CopG-family ribbon-helix-helix protein: nanobody variant notes

The target is a ribbon-helix-helix protein of the CopG family from Archaea.

Target sequence: MAEGVIARVSKDIKKDIEFFAREEQTDKSQIIRELLAVGVKQKRLGYALDGYGKHELSLGKAAEMARLPLADFMEQAAKKGIPLTYSKNDLMRDFSAAG

Starting nanobody, the first incumbent: EVQLVESGGGLVQPGGSLRLSCAASGRTSRDYAMAWFRQAPGQEREFVAGIIDRIGMKLYADSVRGRFTNSRDNSKNTLYLQMNSLRAEDTAVYYCAAIRISALLRGSPAERIAYWGQGTLVTVSS

Predicted starting complex, target first:
């Protein structure tokens, strides 16, 4: 079930929304939904990376915050130069605990 | 299912070099962490080198750092261990291993499955 949200936007943002609606032959609501989906995804990743880098979130919890698979989140953190706290000892323990 | 087959072991003099290969069959991808372990007679299996290619992470035991280089050729589905400046204490059976990255750090028990090869013997002796 879709829910509604309301916000006033700048004239420039409105013009861009209208431009892409015309270019893609769709309505403004579709452009807005697409932009919000991208924006929310980026917002969650930003919070997750910040929380992980400040040691406020564990690696697993940060991946959950970002709504990313662990491998994808680790890749994003590596790209940003955030030190991963996964060590050789962690790898040894994961192999030892495996069936 | 993943099957791993090591090769490249043999007899080498101290100071020599050897390159081990681990051919993987079945589906393997950048979603696996891979590692080399070794076991000398009468000793417990010990970690040698690990690679999580997707994040550019390479991990080494202190005893081999600077002498061994781990690498992965995804086009050939093959893991390599280049061993330089070999010492007598490097004598062991070397095993290739793989585990899904999703199984790391408290992953689902069903996904916590490690795949191991049968090993390849490296003997460093004068």

Every structure and every outcome on this page is computed by a structure prediction model, and none has been tested at the bench. Residues are numbered sequentially along each chain shown, not by an antibody scheme.

1. The first variant carries Ile55Tyr in CDR2. In the starting design, binder Ile55 sits against target Met74, Glu75, Ala78 and Leu84, a mostly greasy patch. The variant is predicted to bind far worse, and the incumbent stays. The model settles on no reliable placement for Tyr55, so its new contacts cannot be read. A plausible reason is that the larger, partly polar tyrosine does not fit where the compact aliphatic side chain did.

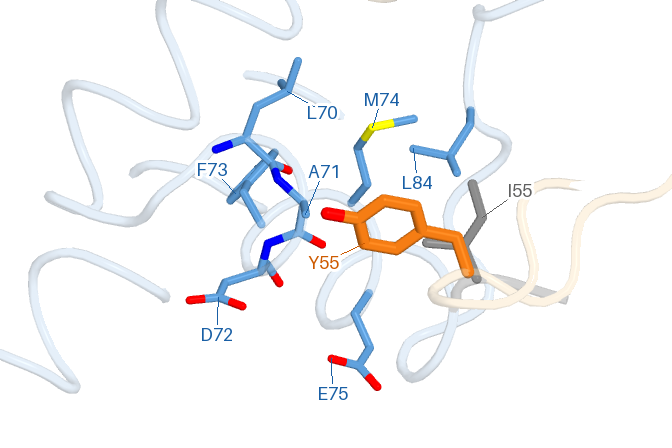
Close-up of Ile55Tyr laid onto the earlier design's pose, with the old side chain in gray, the new one in orange and target residues including Met74, Glu75 and Leu84 in blue. The close-ups each come from a single predicted structure, whose polar contacts are dashed; the description keeps to bonds found in a majority of the models.

2. Next comes Arg54Pro, one position earlier in CDR2. Binder Arg54 lies on target Ala71 and forms salt bridges with target Asp72 and Glu75. Predicted affinity falls with the proline, and the incumbent is kept. Here too the model gives no dependable view of the new residue. Proline cannot carry the charge that paired with the two acids, and its rigid ring may also disturb the loop; the variant does not separate these effects.

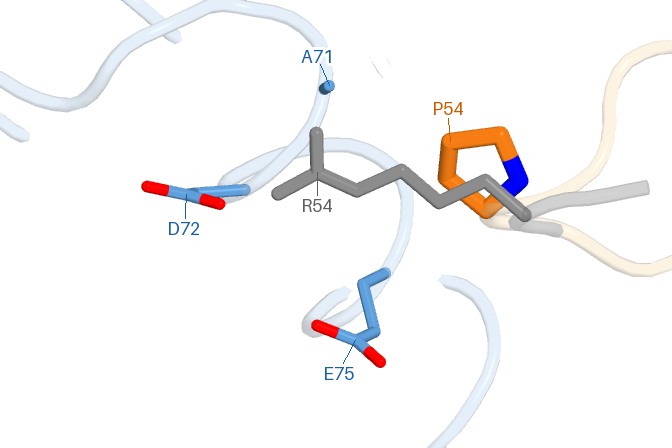
Close-up of Arg54Pro with target residues Ala71, Asp72 and Glu75.

3. The mutation Ala33Ile is in CDR1. Binder Ala33 makes only slight contact with target Leu91 and Phe95. The variant outperforms the incumbent in silico and replaces it. Ile33 now rests against target Tyr86 and Leu91. Nearby, binder Leu59 gains Tyr86, Ile101 gains Leu70, and Leu104 exchanges Asp94 for Met74, while Leu105 loses both Tyr86 and its backbone hydrogen bond to Asp94. The likely gain is extra nonpolar surface buried by the larger side chain.

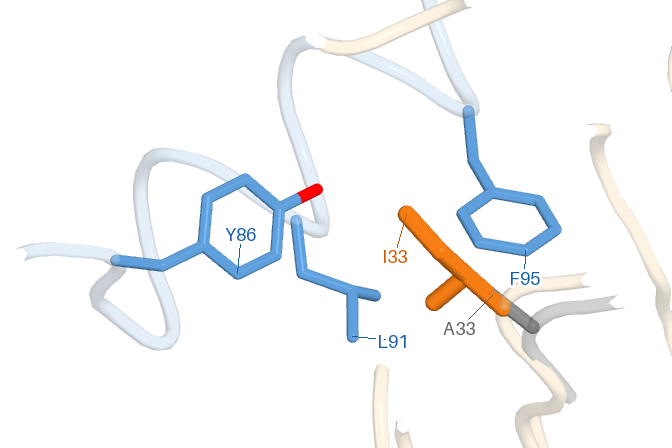
Close-up of Ala33Ile with target residues Tyr86, Leu91 and Phe95.

4. Ala114Ser tests the end of CDR3, where binder Ala114 lightly touches target Phe95, Ala98 and Gly99. Predicted binding is about the same, so the incumbent remains. The side chain of Ser114 forms a hydrogen bond to the backbone of target Gly99. That bond may do little more than repay the cost of burying a polar group, which would fit the level result.

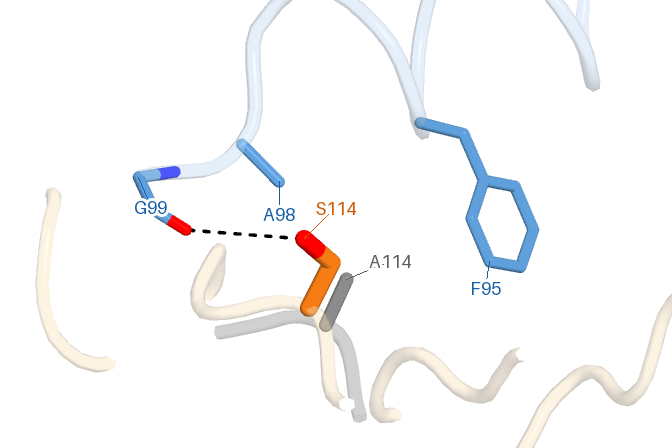
Close-up of Ala114Ser with target residues Phe95, Ala98 and Gly99.

5. Ala97Phe changes a small CDR3 residue that lies directly against target Phe95. This variant underperforms the incumbent in silico by a wide margin and is dropped. The model offers no trustworthy position for Phe97. Two aromatic rings can stack well where there is space, so the probable problem is bulk.

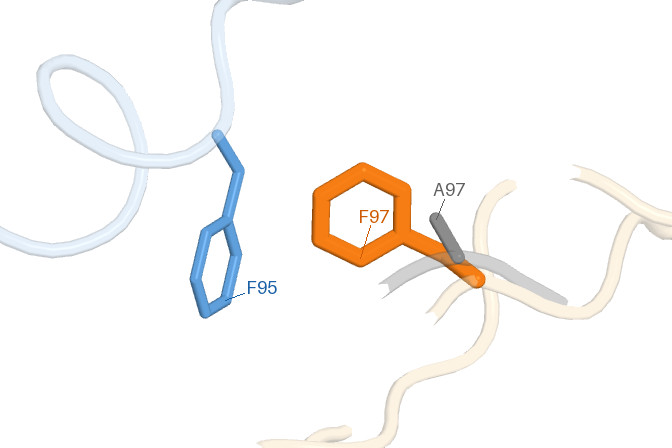
Close-up of Ala97Phe with target residue Phe95.

6. Arg106Ser is also in CDR3. Binder Arg106 has mixed surroundings: it forms a salt bridge with target Asp94 but lies close to target Arg93, which has the same charge. Predicted binding is weaker with serine, and the incumbent holds. Ser106 has no lasting contact with the target. Losing the salt bridge may contribute, although losing the repulsion from Arg93 should offset part of that cost.

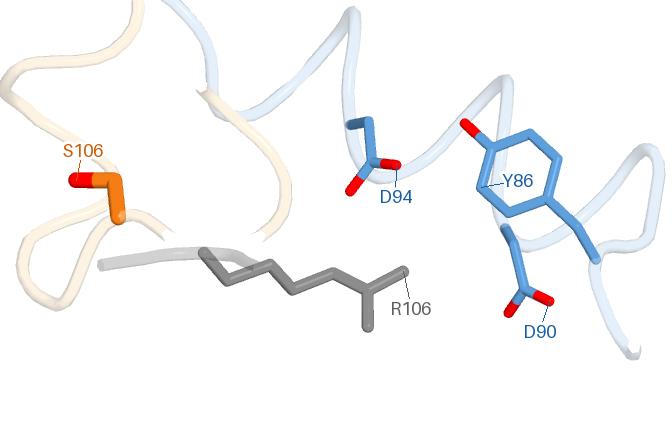
Close-up of Arg106Ser with target residues Tyr86, Asp90 and Asp94.

7. Arg54Val returns to the CDR2 position tried as proline. In the incumbent, binder Arg54 still covers target Ala71 and pairs with target Asp72 and Glu75. The valine variant is predicted to bind better and becomes the new incumbent. Val54 keeps contact with Ala71 and Glu75, and binder Arg30 picks up a salt bridge with Asp72. Leu105 gains Leu59 and Gly60, while Ile101 loses Ala71. One reading is that a small nonpolar side chain suits Ala71 while Arg30 answers the acidic charge; proline, also nonpolar, lacks valine's flexibility in the backbone.

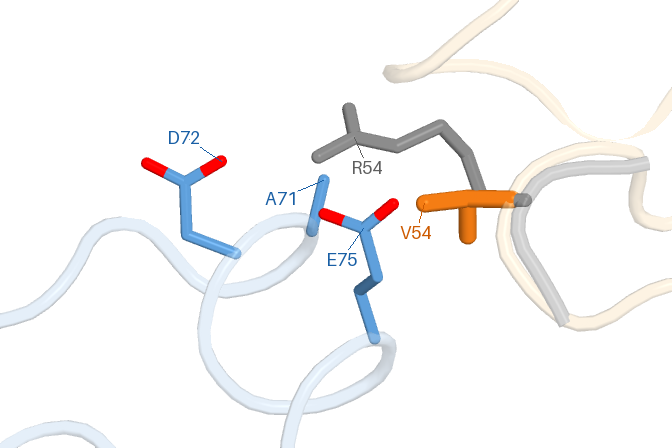
Close-up of Arg54Val with target residues Ala71, Asp72 and Glu75.

8. Ala97Trp places a still larger aromatic residue at the CDR3 position where binder Ala97 meets target Phe95. Predicted affinity is far lower, and the incumbent stays. Trp97 does make contact, with target Leu91 and Phe95, but its neighbors pay for it: binder Ile33 loses Leu91, and both Ala35 and Ile99 lose Phe95. As with phenylalanine, the side chain is probably too big for this crowded spot.

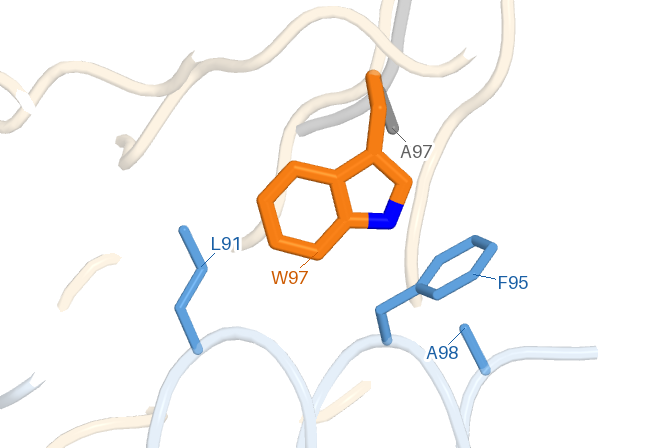
Close-up of Ala97Trp with target residues Leu91, Phe95 and Ala98.

9. Gly50Ala adds a single methyl group at the start of CDR2, where binder Gly50 only grazes target Leu91. The variant is predicted to bind worse and is not carried forward. Ala50 gains contact with target Phe95, yet Ile33 loses Leu91, and Met57 and Leu59 both lose Tyr86. Even this small increase in size seems to push better-placed side chains away.

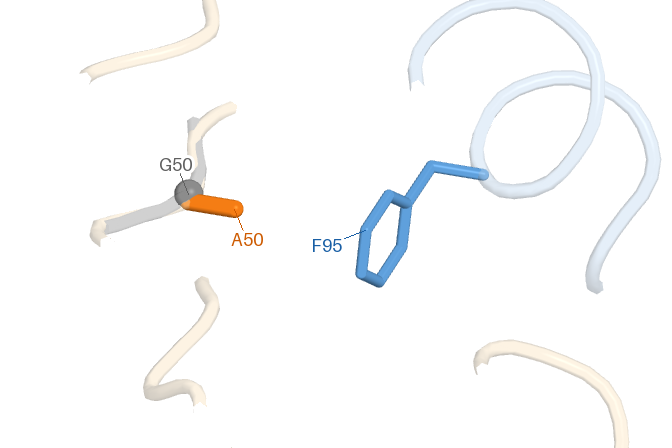
Close-up of Gly50Ala, the old binder laid onto the new pose, with target residue Phe95.

10. Val54Ser changes the valine now in the incumbent, which lies against target Ala71 and Glu75. Predicted binding is weaker, so Val54 is retained. Ser54 has only faint contact with Ala71, Met74 and Glu75, although binder Ala114 gains Phe95. Serine is smaller and more polar than valine, and so probably buries less nonpolar surface here.

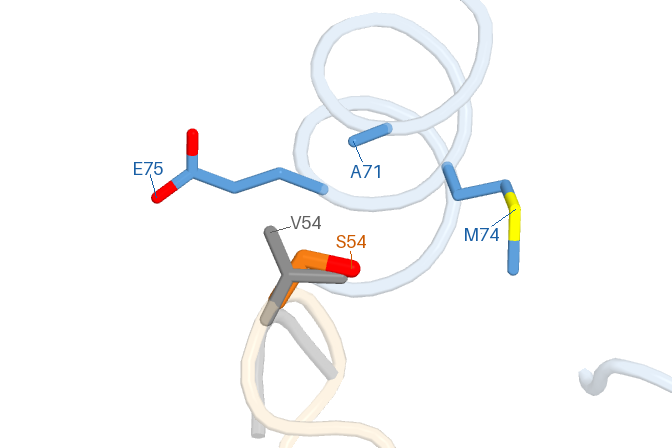
Close-up of Val54Ser with target residues Ala71, Met74 and Glu75.

11. Arg106Pro revisits CDR3. In the present incumbent, binder Arg106 bridges to target Asp90 and Asp94 while remaining near the like-charged Arg93. The outcome is level with the incumbent, which is kept. Pro106 holds no stable contact with the target. Serine and proline both give up the salt bridges yet fare differently, so that loss alone does not settle the matter; the two were also tried with different residues at position 54.

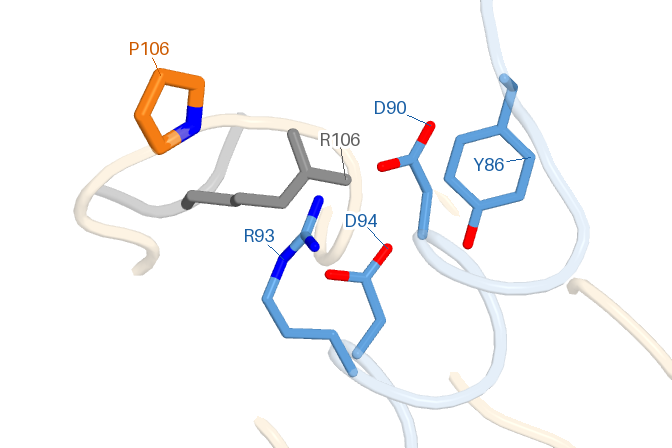
Close-up of Arg106Pro with target residues Tyr86, Asp90, Arg93 and Asp94.

12. Leu59Met is a conservative mutation in CDR2. Binder Leu59 covers target Tyr86, Ser87, Lys88 and Leu91. Predicted affinity is essentially unchanged, and the incumbent stays. Met59 keeps all of these neighbors except Ser87. The two side chains are similar in size and both nonpolar, which probably explains the small effect.

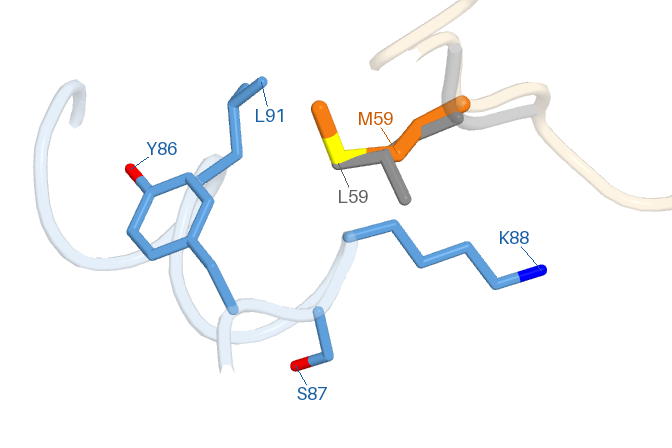
Close-up of Leu59Met with target residues Tyr86, Ser87, Lys88 and Leu91.

13. Leu104Arg puts a positive charge in CDR3, where binder Leu104 rests against target Met74, Leu84 and Tyr86. The variant is predicted to bind much worse, and the incumbent holds. Arg104 keeps Tyr86 and forms a salt bridge with target Asp94, but Arg106 loses its own bridge to that acid. Contact with Met74 and Leu84 also disappears. The new ion pair probably does not repay the lost nonpolar packing.

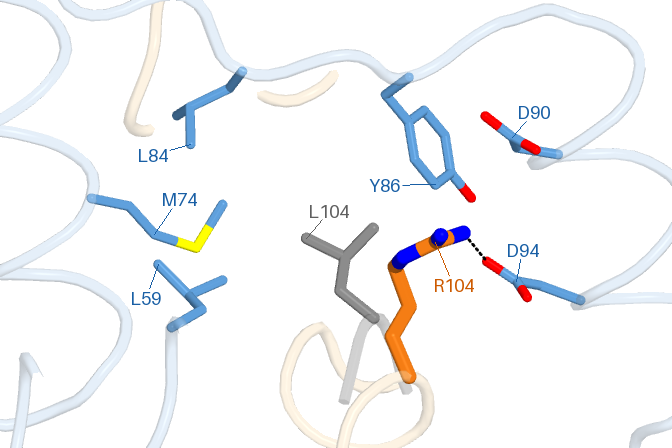
Close-up of Leu104Arg with target residues Leu59, Met74, Leu84, Tyr86, Asp90 and Asp94.

14. Ala98Leu enlarges a CDR3 residue that has only marginal contact with target Phe95. Predicted binding is far weaker, and the mutation is discarded. Leu98 finds no stable partner on the target, and the whole binder shifts. Ile33 trades Tyr86 and Leu91 for Phe95, while Ala35 loses Phe95. The added bulk probably cannot be accommodated without moving the binder.

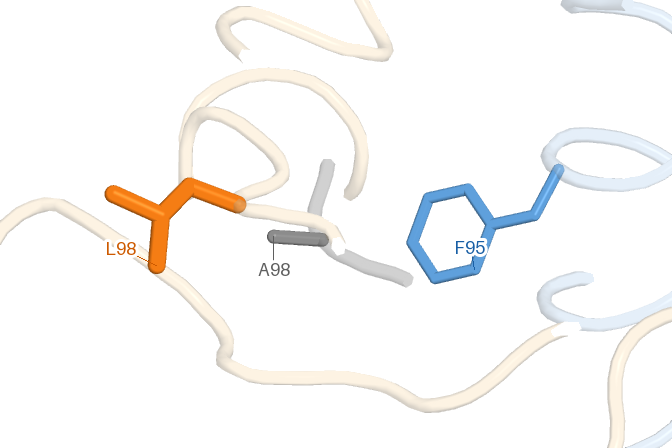
Close-up of Ala98Leu with target residue Phe95.

15. Ala35Tyr is in CDR1, where binder Ala35 sits against target Phe95. The variant underperforms the incumbent in silico and goes no further. Tyr35 looks productive on its own: it packs against Leu91 and Phe95, and its side chain hydrogen-bonds to the backbone of Leu91. However, Ile33 loses both Tyr86 and Leu91, and Leu59 loses Tyr86. The large ring probably gains its contacts at the expense of its neighbors.

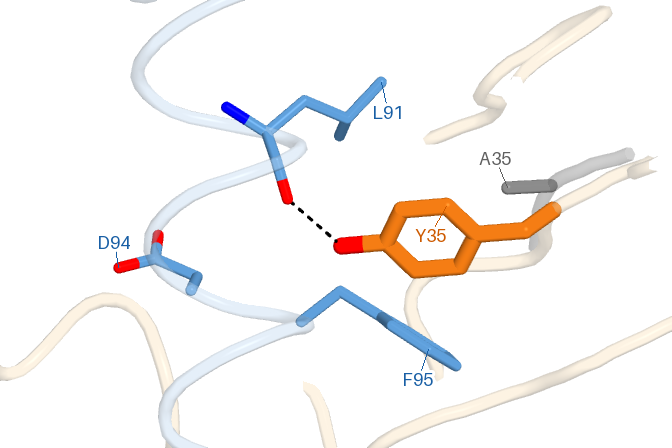
Close-up of Ala35Tyr with target residues Leu91, Asp94 and Phe95.

16. Ser102Leu offers a greasy side chain in CDR3, where binder Ser102 just reaches target Leu70. Predicted binding does not noticeably change, and the incumbent remains. Leu102 packs against Leu70, but binder Ile101 gives up that same residue; Ile99 also gains Ala98. The contact with Leu70 is largely passed from one side chain to another, which may be why little is gained.

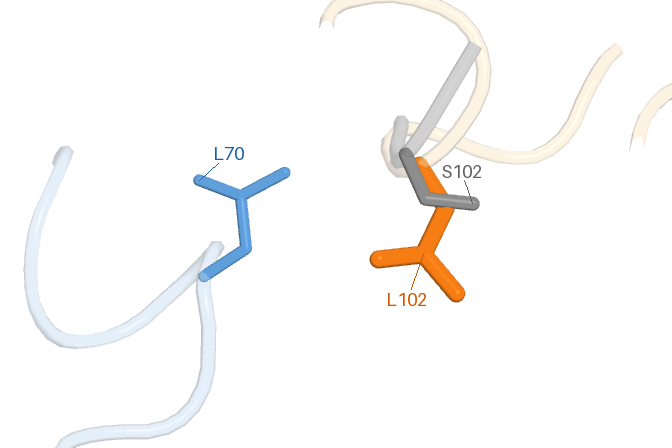
Close-up of Ser102Leu with target residue Leu70.

17. Asp53Trp is in CDR2, beside Val54. Binder Asp53 has no stable contact with the target. Predicted affinity rises, and the variant becomes the incumbent. Trp53 has no stable contact either. Elsewhere, Ile99 gains Asp94, while Leu105 loses Gly60 and Arg106 loses its salt bridge with Asp94. These changes do not explain the improvement, so its cause remains open.

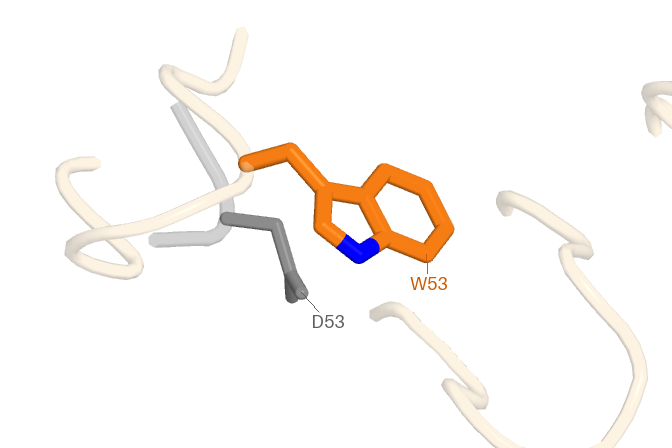
Close-up of Asp53Trp, with no target residue near enough to be drawn.

The best design overall combines Ala33Ile, Arg54Val and Asp53Trp, and is predicted to bind far better than the starting nanobody.

Final sequence: EVQLVESGGGLVQPGGSLRLSCAASGRTSRDYIMAWFRQAPGQEREFVAGIIWVIGMKLYADSVRGRFTNSRDNSKNTLYLQMNSLRAEDTAVYYCAAIRISALLRGSPAERIAYWGQGTLVTVSS

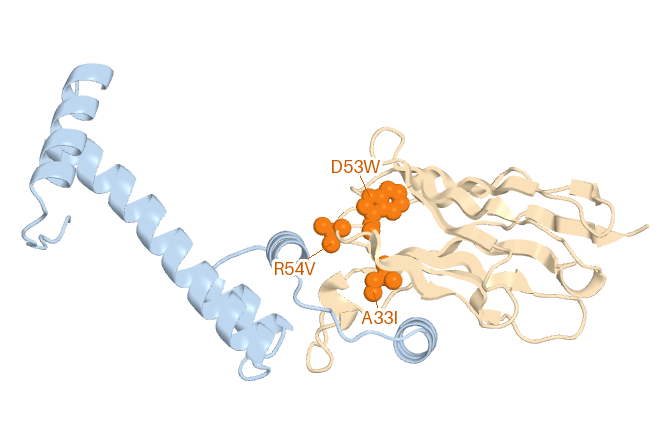
The whole final complex, with the target in pale blue, the binder in pale orange and the side chains that differ from the start as orange spheres.

What this target wants from a binder

The predictions favor a mostly nonpolar surface, shaped to fit around target Phe95, Leu91, Tyr86, Met74 and Ala71. Position 33 favors isoleucine over alanine, and position 54 favors valine over arginine, serine or proline. Position 55 favors isoleucine over tyrosine, position 104 favors leucine over arginine, and position 59 accepts either leucine or methionine.

Around Phe95, small residues do best: glycine at 50 and alanine at 35, 97 and 98. Every larger side chain tried at these positions is predicted to bind worse, even when it gains contacts of its own. Position 114 tolerates alanine or serine.

Charge appears useful at the edges. Arg30 faces target Asp72 and Glu75, and Asp62 pairs with target Lys88, though neither was varied. Arg106 is less clear, since proline matches it and serine does not. Tryptophan at 53 is favored for reasons the contacts do not show.

The predictions advise against bulk near Phe95, against charge in place of Leu104, and against judging a mutation by its new contacts alone: what the neighboring side chains lose matters as well.